# Mutating a minibinder against a deazaflavin-dependent oxidoreductase

Our target was a deazaflavin-dependent oxidoreductase of the nitroreductase family, from Actinomycetes.

Target sequence: MTEQSYAVDVGHPPEALLRVINPALGFLLGTPLAGSLRKQLMVLKFTGRKSGRQFAIPLSAHVIDGDLYTLTDAGWKANFRDGRDAQVVYDGKTTAMRGELIRDSAIVPDLYQRCAQSYGVKRAQRMMGLKFRDDRIPTREEFAEAIDRLKLVAIRLTAAT

Starting binder sequence: PPTRRERIAAALALLMLLVYAADHGRLIDPDIAIELARIAGIKLPRKKAREINEELEALRNET

Structure prediction before any mutation:
Amino acid sequence: MTEQSYAVDVGHPPEALLRVINPALGFLLGTPLAGSLRKQLMVLKFTGRKSGRQFAIPLSAHVIDGDLYTLTDAGWKANFRDGRDAQVVYDGKTTAMRGELIRDSAIVPDLYQRCAQSYGVKRAQRMMGLKFRDDRIPTREEFAEAIDRLKLVAIRLTAAT
Amino acid sequence: PPTRRERIAAALALLMLLVYAADHGRLIDPDIAIELARIAGIKLPRKKAREINEELEALRNET
């Protein structure tokens, strides 16, 4: 019973990573698009609650309504359940920030939809690591289904005070 | 030998592989990472590739 498709699902690692030396890819990376990549990635540095280890992990970065987010389904999100101080390297700057887990079913679907709308259909799938069945921005309800099924959350990063 | 553009492309692909692994709680394929590093002109011995996966495994277990 795996033939049904979801409106939103986790994107697979592109097989194209195996063919990174493709000359067309080299041409694309020489464009102004490569300059914007600095605003799409961050390094999140935090101490793991369970292990006490210091992590410095590269993550996707998203700016939604002026706030910095990372969007994730990974288990380490639990470290931010009650808020947690972190260091964030973003756009060439290291900033002390507080990460706050956002998992409210009234908020997260709208947040994901707004993020996708800001990127457009094709870019959203690459930037958010998602796959959209219908080649359009999914509805809030379609995101809500995926968020519940995939346990997708957001971590909001705000300047420490 | 790889061109400058090809070296940059391989370095970015390696970075994207790491970002995807961290975003989704996955490990990297060390053979792919080592090949991308070789093309990029980055030293990535197999021992270092294993250490990256040990870090990703620790992250994956940080629940």

Nothing here was measured; every structure and every outcome was a computed prediction.

## Trial 1: Glutamate 62 to lysine

The bottom line on glutamate 62 to lysine was poorer predicted binding, so the starting design remained our baseline. In the binder's tail, Glu62 had hydrogen-bonded to the backbone of target Arg49, Lys50 and Ser51, and to the Ser51 side chain. With lysine, the binder could not be placed reliably. That target loop probably cradled a negative charge, which lysine could not supply.

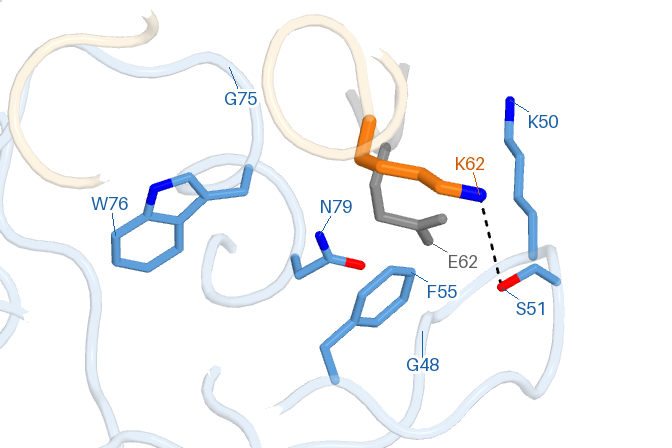
Glutamate 62 to lysine, with the old side chain gray, the new one orange, and target residues including Lys50, Ser51 and Phe55 blue. These views use one predicted model apiece and draw its polar contacts as dashes; the text goes by what most predictions agree on, which may be fewer bonds.

## Trial 2: Alanine 58 to glutamate

For predicted binding, alanine 58 to glutamate was neutral, and the baseline stood. Both side chains, on the binder's third helix, rested against target Arg53 and Phe55. You might have expected a salt bridge to the arginine, but none appeared.

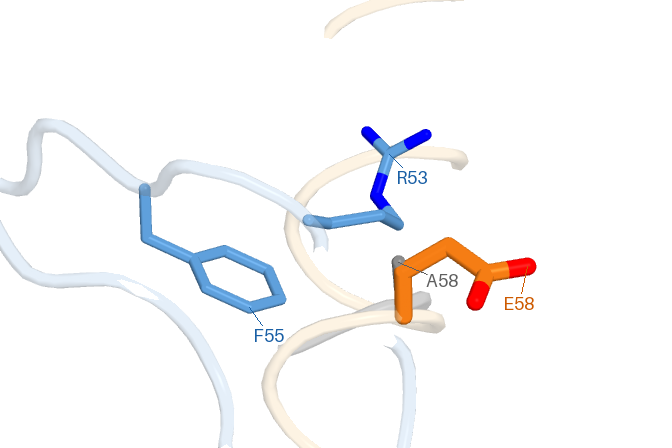
Alanine 58 to glutamate, beside target Arg53 and Phe55.

## Trial 3: Tyrosine 20 to glutamate, isoleucine 32 to arginine

Tyrosine 20 to glutamate and isoleucine 32 to arginine together yielded a binder predicted to match the baseline, and neither was kept. On the first helix, position 20 lost its contact with target Pro13. On the second, Arg32 leaned on target Leu18 as isoleucine had, perhaps through its hydrocarbon stem.

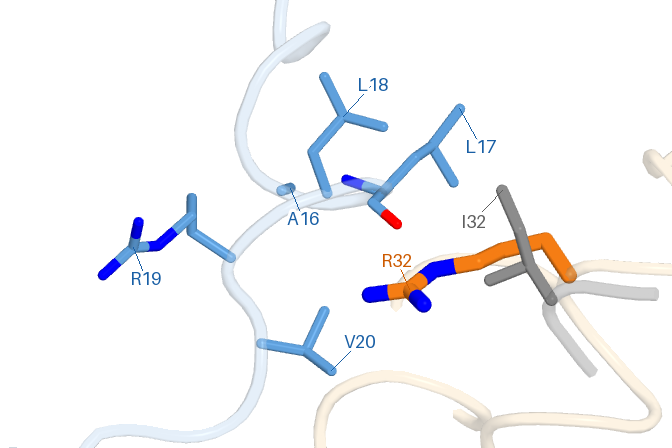
Isoleucine 32 to arginine, with target Leu18 and its neighbours.

## Trial 4: Glutamate 62 to aspartate

The predicted consequence of glutamate 62 to aspartate was strengthened binding, and this became the baseline. Aspartate kept the same hydrogen bonds to the target loop. Binder Thr63 gained a backbone hydrogen bond to target Arg49, while binder Asn61 lost one to target Lys50, and binder Ile32 eased off target Leu18. Presumably the shorter acid seated the tail more favorably.

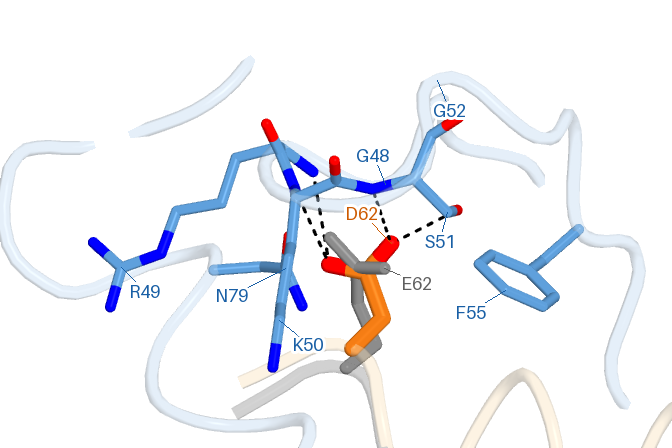
Glutamate 62 to aspartate, with target Gly48 through Gly52, Phe55 and Asn79.

## Trial 5: Glutamate 55 to tyrosine

With glutamate 55 to tyrosine, modelled affinity seemed higher than the baseline's, and the mutation was carried forward. In the baseline, this third-helix glutamate had only grazed target Arg53 and Phe55. Tyrosine packed against both and hydrogen-bonded to the backbone of target Ala56, so ring and hydroxyl plausibly both helped. Farther away, binder Arg5, Leu12 and Tyr20 picked up contacts with target Gly26, Leu29 and His12, respectively.

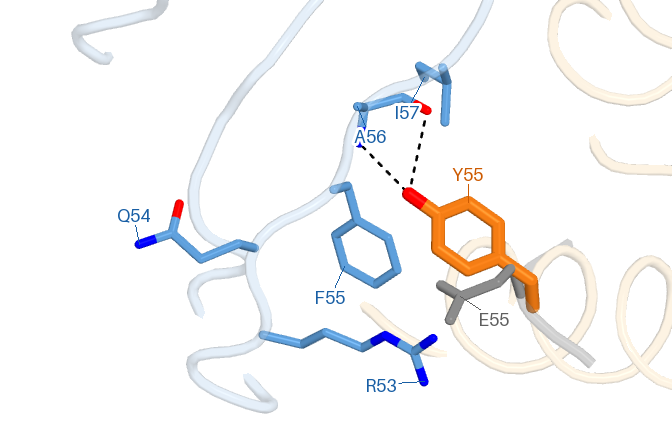
Glutamate 55 to tyrosine, along target Arg53 through Ile57.

## Trial 6: Tyrosine 20 to alanine

Think of tyrosine 20 to alanine as a mutation that was neutral for predicted binding; it was not kept. Binder Tyr20 had covered target His12, Pro13 and Pro14 and hydrogen-bonded to the backbone of Gly11. Alanine made no lasting contact, so those interactions apparently added little net benefit.

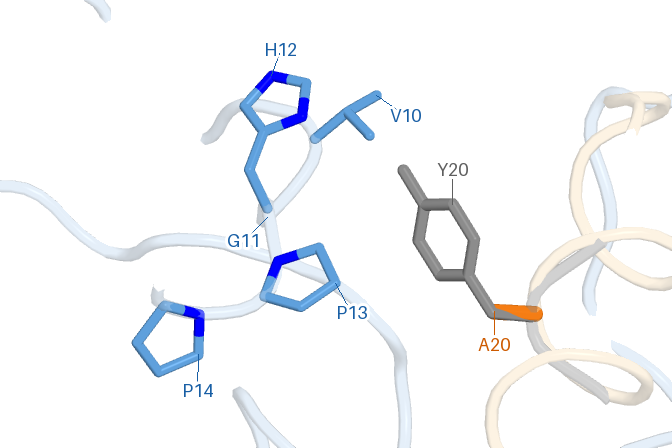
Tyrosine 20 to alanine, with target Val10 through Pro14.

## Trial 7: Threonine 63 to aspartate

The bottom line on threonine 63 to aspartate was that predicted binding was unaffected, and threonine stayed. The binder's last residue kept its contacts with target Arg49 and Gly75 and added a salt bridge to Lys50. At a chain end, competition from water may have cancelled that gain.

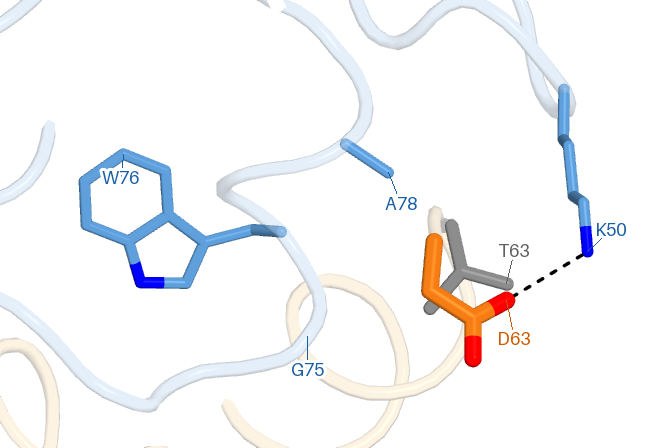
Threonine 63 to aspartate, near target Lys50 and Gly75.

## Trial 8: Isoleucine 32 to threonine

For computed binding, isoleucine 32 to threonine was neutral, leaving the baseline alone. Binder Ile32 had merely brushed target Leu18, and the smaller threonine had no persistent partner. There was probably little to lose.

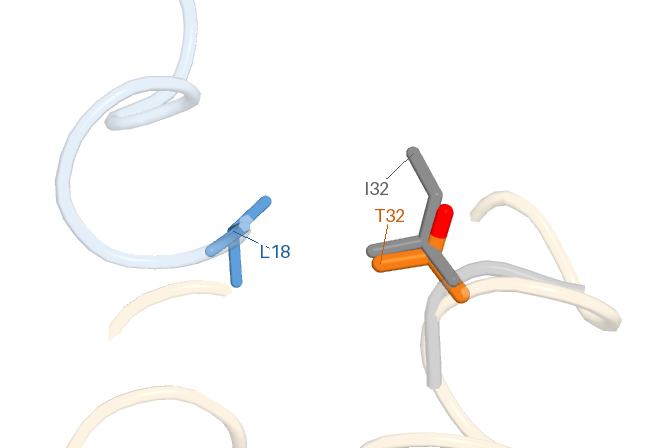
Isoleucine 32 to threonine, beside target Leu18.

## Trial 9: Tyrosine 55 to tryptophan

Tyrosine 55 to tryptophan yielded a much looser binder in the prediction, and was discarded. Tryptophan lay against target Phe55, Ala56 and Ile57, but gave up tyrosine's contact with Arg53 and its hydrogen bond to the Ala56 backbone. Binder Tyr20 also left target His12. Being aromatic was apparently not enough; tyrosine's shape and hydroxyl likely mattered.

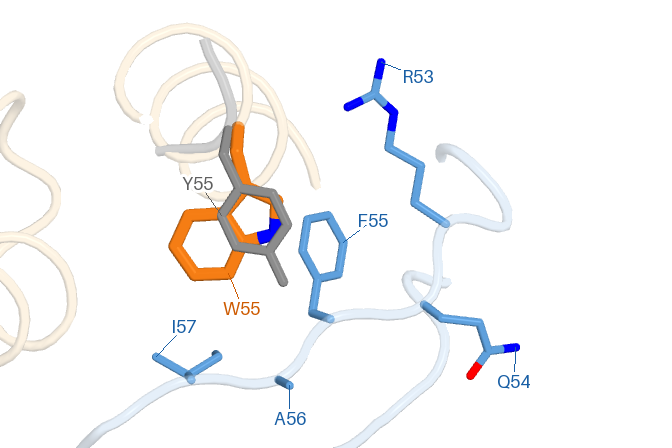
Tyrosine 55 to tryptophan, along target Arg53 through Ile57.

## Trial 10: Leucine 12 to phenylalanine

The predicted consequence of leucine 12 to phenylalanine was preserved binding, and leucine stayed. From the first helix, leucine had touched target Leu29 and Leu37, whereas phenylalanine touched only Leu37. This greasy patch seemed to accept either hydrophobic shape.

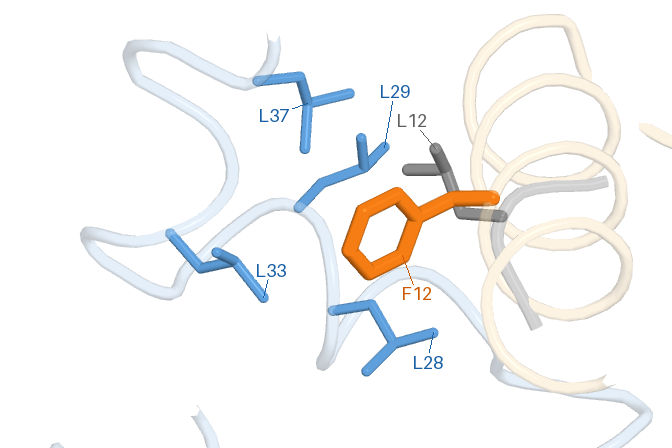
Leucine 12 to phenylalanine, among target Leu28, Leu29, Leu33 and Leu37.

## Trial 11: Alanine 22 to tryptophan, leucine 59 to tyrosine

With alanine 22 to tryptophan and leucine 59 to tyrosine, modelled affinity seemed far below the baseline's, and both were dropped. The backbone of binder Ala22 had hydrogen-bonded to target Trp76, while binder Leu59 had nestled against target Phe55, Ile57 and Trp76. No trustworthy bound arrangement emerged for the variant. Crowding around Trp76 was a plausible cause, but we could not blame either mutation alone.

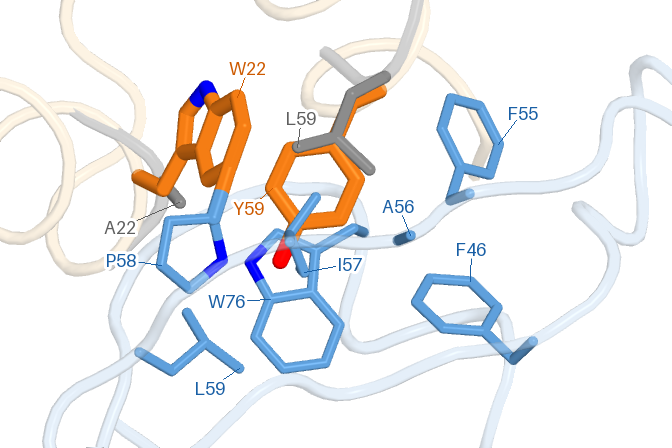
Alanine 22 to tryptophan and leucine 59 to tyrosine, around target Phe55, Ile57 and Trp76.

## Trial 12: Threonine 63 to tyrosine

Think of threonine 63 to tyrosine as a predicted downgrade to binding, which was not kept. Threonine had touched target Gly75 and made a backbone hydrogen bond to Arg49. Tyrosine only skimmed these and nearby target residues, suggesting that its ring fitted poorly.

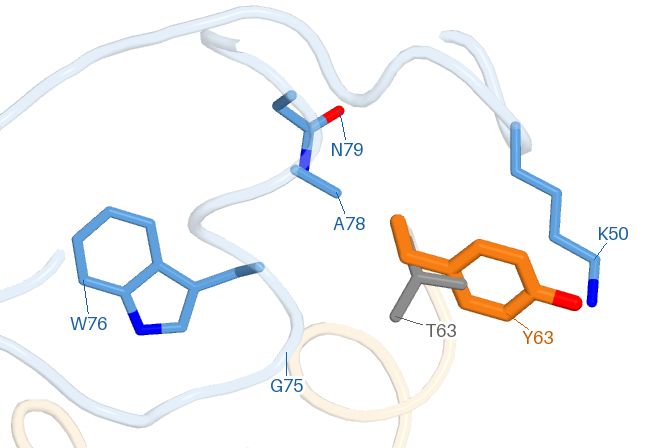
Threonine 63 to tyrosine, near target Lys50, Gly75, Ala78 and Asn79.

## Trial 13: Glutamate 6 to tyrosine, threonine 63 to tyrosine

The bottom line on glutamate 6 to tyrosine with threonine 63 to tyrosine was poorer predicted binding, so the baseline held. Binder Tyr6 settled on target Asn22, which glutamate had hardly reached, and binder Ala13 met target Ile21, but other first-helix contacts disappeared. Binder Tyr63 touched target Gly75 yet lacked the bond to Arg49. Since Tyr63 had hurt on its own, it could have accounted for this loss, and Tyr6 brought no rescue.

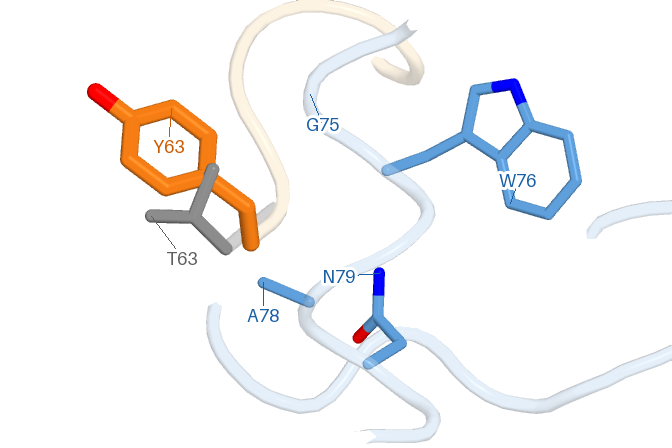
Threonine 63 to tyrosine, with target Gly75, Trp76, Ala78 and Asn79.

## Trial 14: Threonine 63 to lysine

For predicted binding, threonine 63 to lysine was neutral, and it was not adopted. Lysine stayed against target Gly75 but lost the bond to Arg49. Notice that tyrosine had lost that bond too, so its penalty more likely came from its rigid bulk.

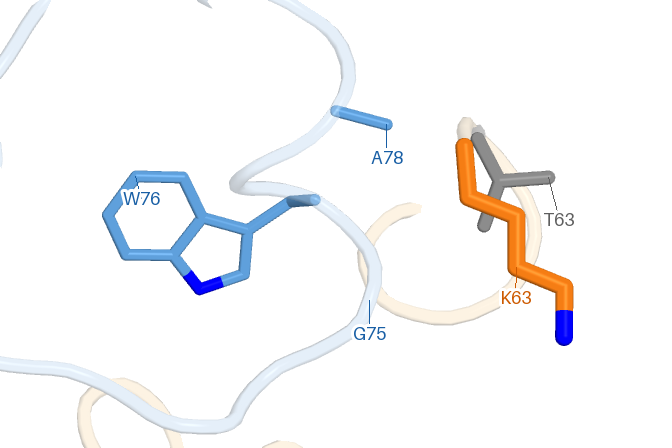
Threonine 63 to lysine, near target Gly75, Trp76 and Ala78.

## Trial 15: Aspartate 62 to arginine

Aspartate 62 to arginine yielded a binder predicted to be far looser, and aspartate stayed. Where aspartate had been hydrogen-bonded into the target's Arg49 to Ser51 loop, arginine left no dependable complex to inspect. As with lysine here, a long, positive side chain probably could not replace a carboxylate that accepted hydrogen bonds.

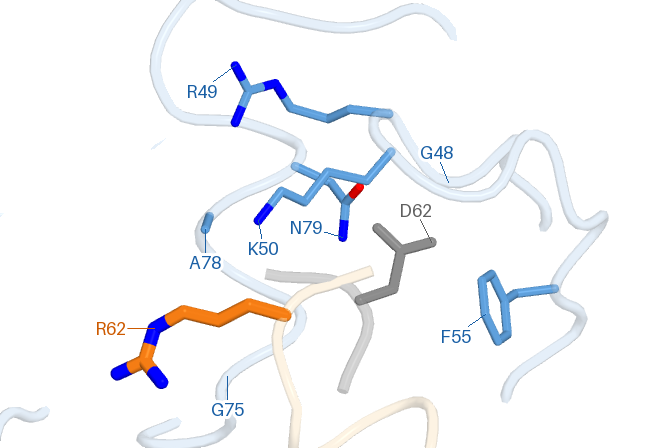
Aspartate 62 to arginine, with target Gly48, Arg49, Lys50 and Phe55.

## Trial 16: Aspartate 23 to glutamate, histidine 24 to arginine

The predicted consequence of aspartate 23 to glutamate with histidine 24 to arginine was greatly strengthened binding, and both entered the baseline. On the binder's first helix, Glu23 kept aspartate's hydrogen bonds to target Ser60 and Thr72 and added backbone-to-backbone bonds with Asp73 and Ala74.

Binder Arg24 still touched target Val10, replaced histidine's hydrogen bond to Asp73 with a salt bridge, and bonded to the backbone of Gly129. This richer polar network apparently outweighed lost packing against target Gly26, Leu29 and Leu41, although neither mutation could be credited separately.

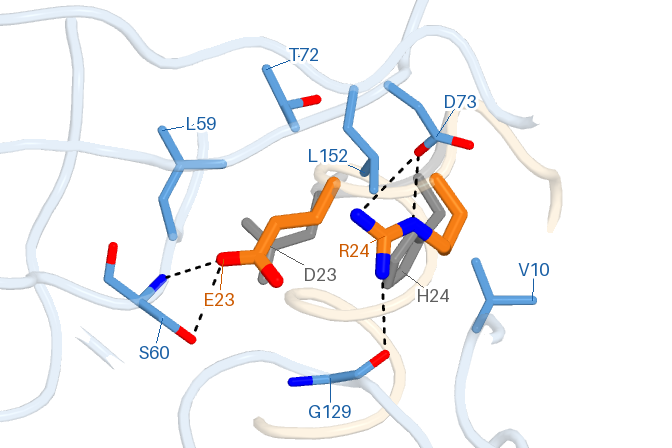
Aspartate 23 to glutamate and histidine 24 to arginine, with target Val10, Ser60, Thr72, Asp73 and Gly129.

## Trial 17: Glutamate 23 to asparagine

With glutamate 23 to asparagine, computed affinity seemed lower than the baseline's, so glutamate remained. Asparagine kept only the backbone bond to target Thr72, losing those to Ser60, Asp73 and Ala74. Binder Arg24 and Leu12 also lost packing against target Asp73 and Leu37, respectively. Because both acids had bonded to Ser60, the missing carboxylate was a likely cause.

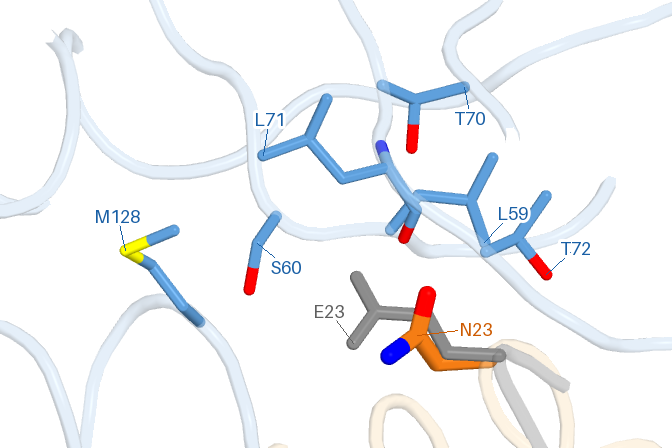
Glutamate 23 to asparagine, near target Leu59, Ser60 and Thr72.

## Trial 18: Glutamate 23 to tryptophan

Think of glutamate 23 to tryptophan as a large predicted downgrade to binding; it was rejected. The variant had no convincing docked position. A bulky indole presumably could neither fit where glutamate had sat nor reproduce its bonds to target Ser60.

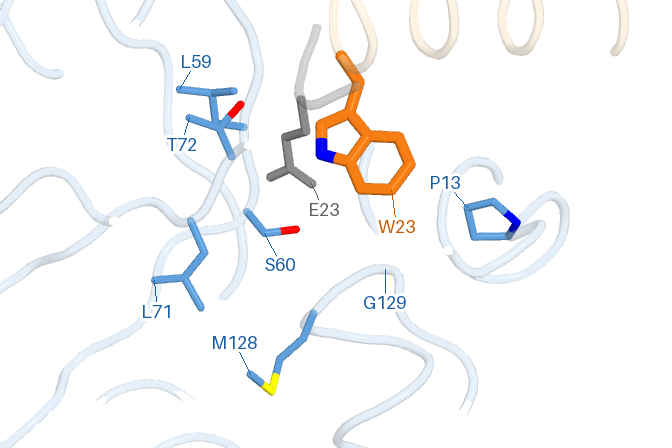
Glutamate 23 to tryptophan, with target Ser60, Thr72 and Met128.

## Trial 19: Leucine 59 to lysine

The bottom line on leucine 59 to lysine was much poorer predicted binding, and leucine stayed. It had sat against target Phe55, Ile57 and Trp76, whereas lysine left the binder's placement uncertain. Burying a charge among those hydrophobic side chains was probably too costly.

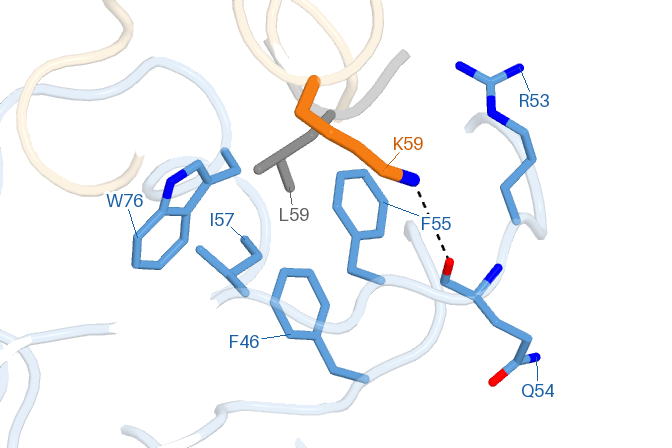
Leucine 59 to lysine, among target Phe46, Phe55, Ile57 and Trp76.

## The resulting design and its lessons

The best design carried Glu23, Arg24, Tyr55 and Asp62. It had a confidently modelled interface and was predicted to bind far better than the start.

Final binder sequence: PPTRRERIAAALALLMLLVYAAERGRLIDPDIAIELARIAGIKLPRKKAREINEYLEALRNDT

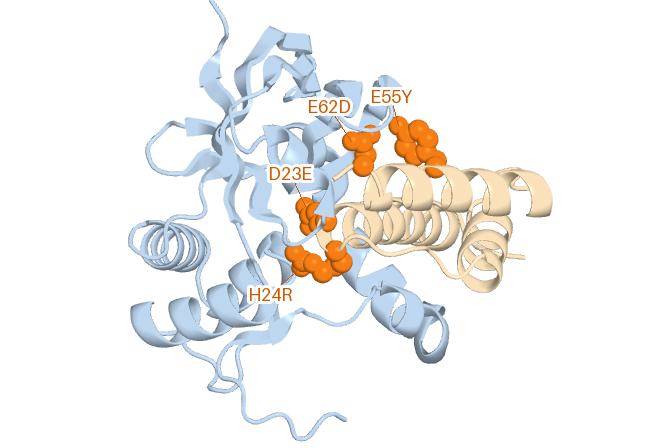
The whole final complex, with the target pale blue, the binder pale orange, and side chains that differ from the start as orange spheres.

So what did this target want? The predictions favored an acid at binder position 62, preferably aspartate, for the target's Arg49 to Ser51 loop. Around target Phe55, they favored tyrosine at binder position 55 and hydrophobic leucine at 59. On the first helix, they favored Glu23 paired with Arg24, facing target Ser60 and Asp73.

Binder positions 12, 20, 32 and 58 tolerated the mutations tried, and 63 accepted either charge. The predictions argued against positive charge at 59 or 62, asparagine at 23, tryptophan at 23 or 55, tyrosine at 63, and large aromatics at 22 and 59 together.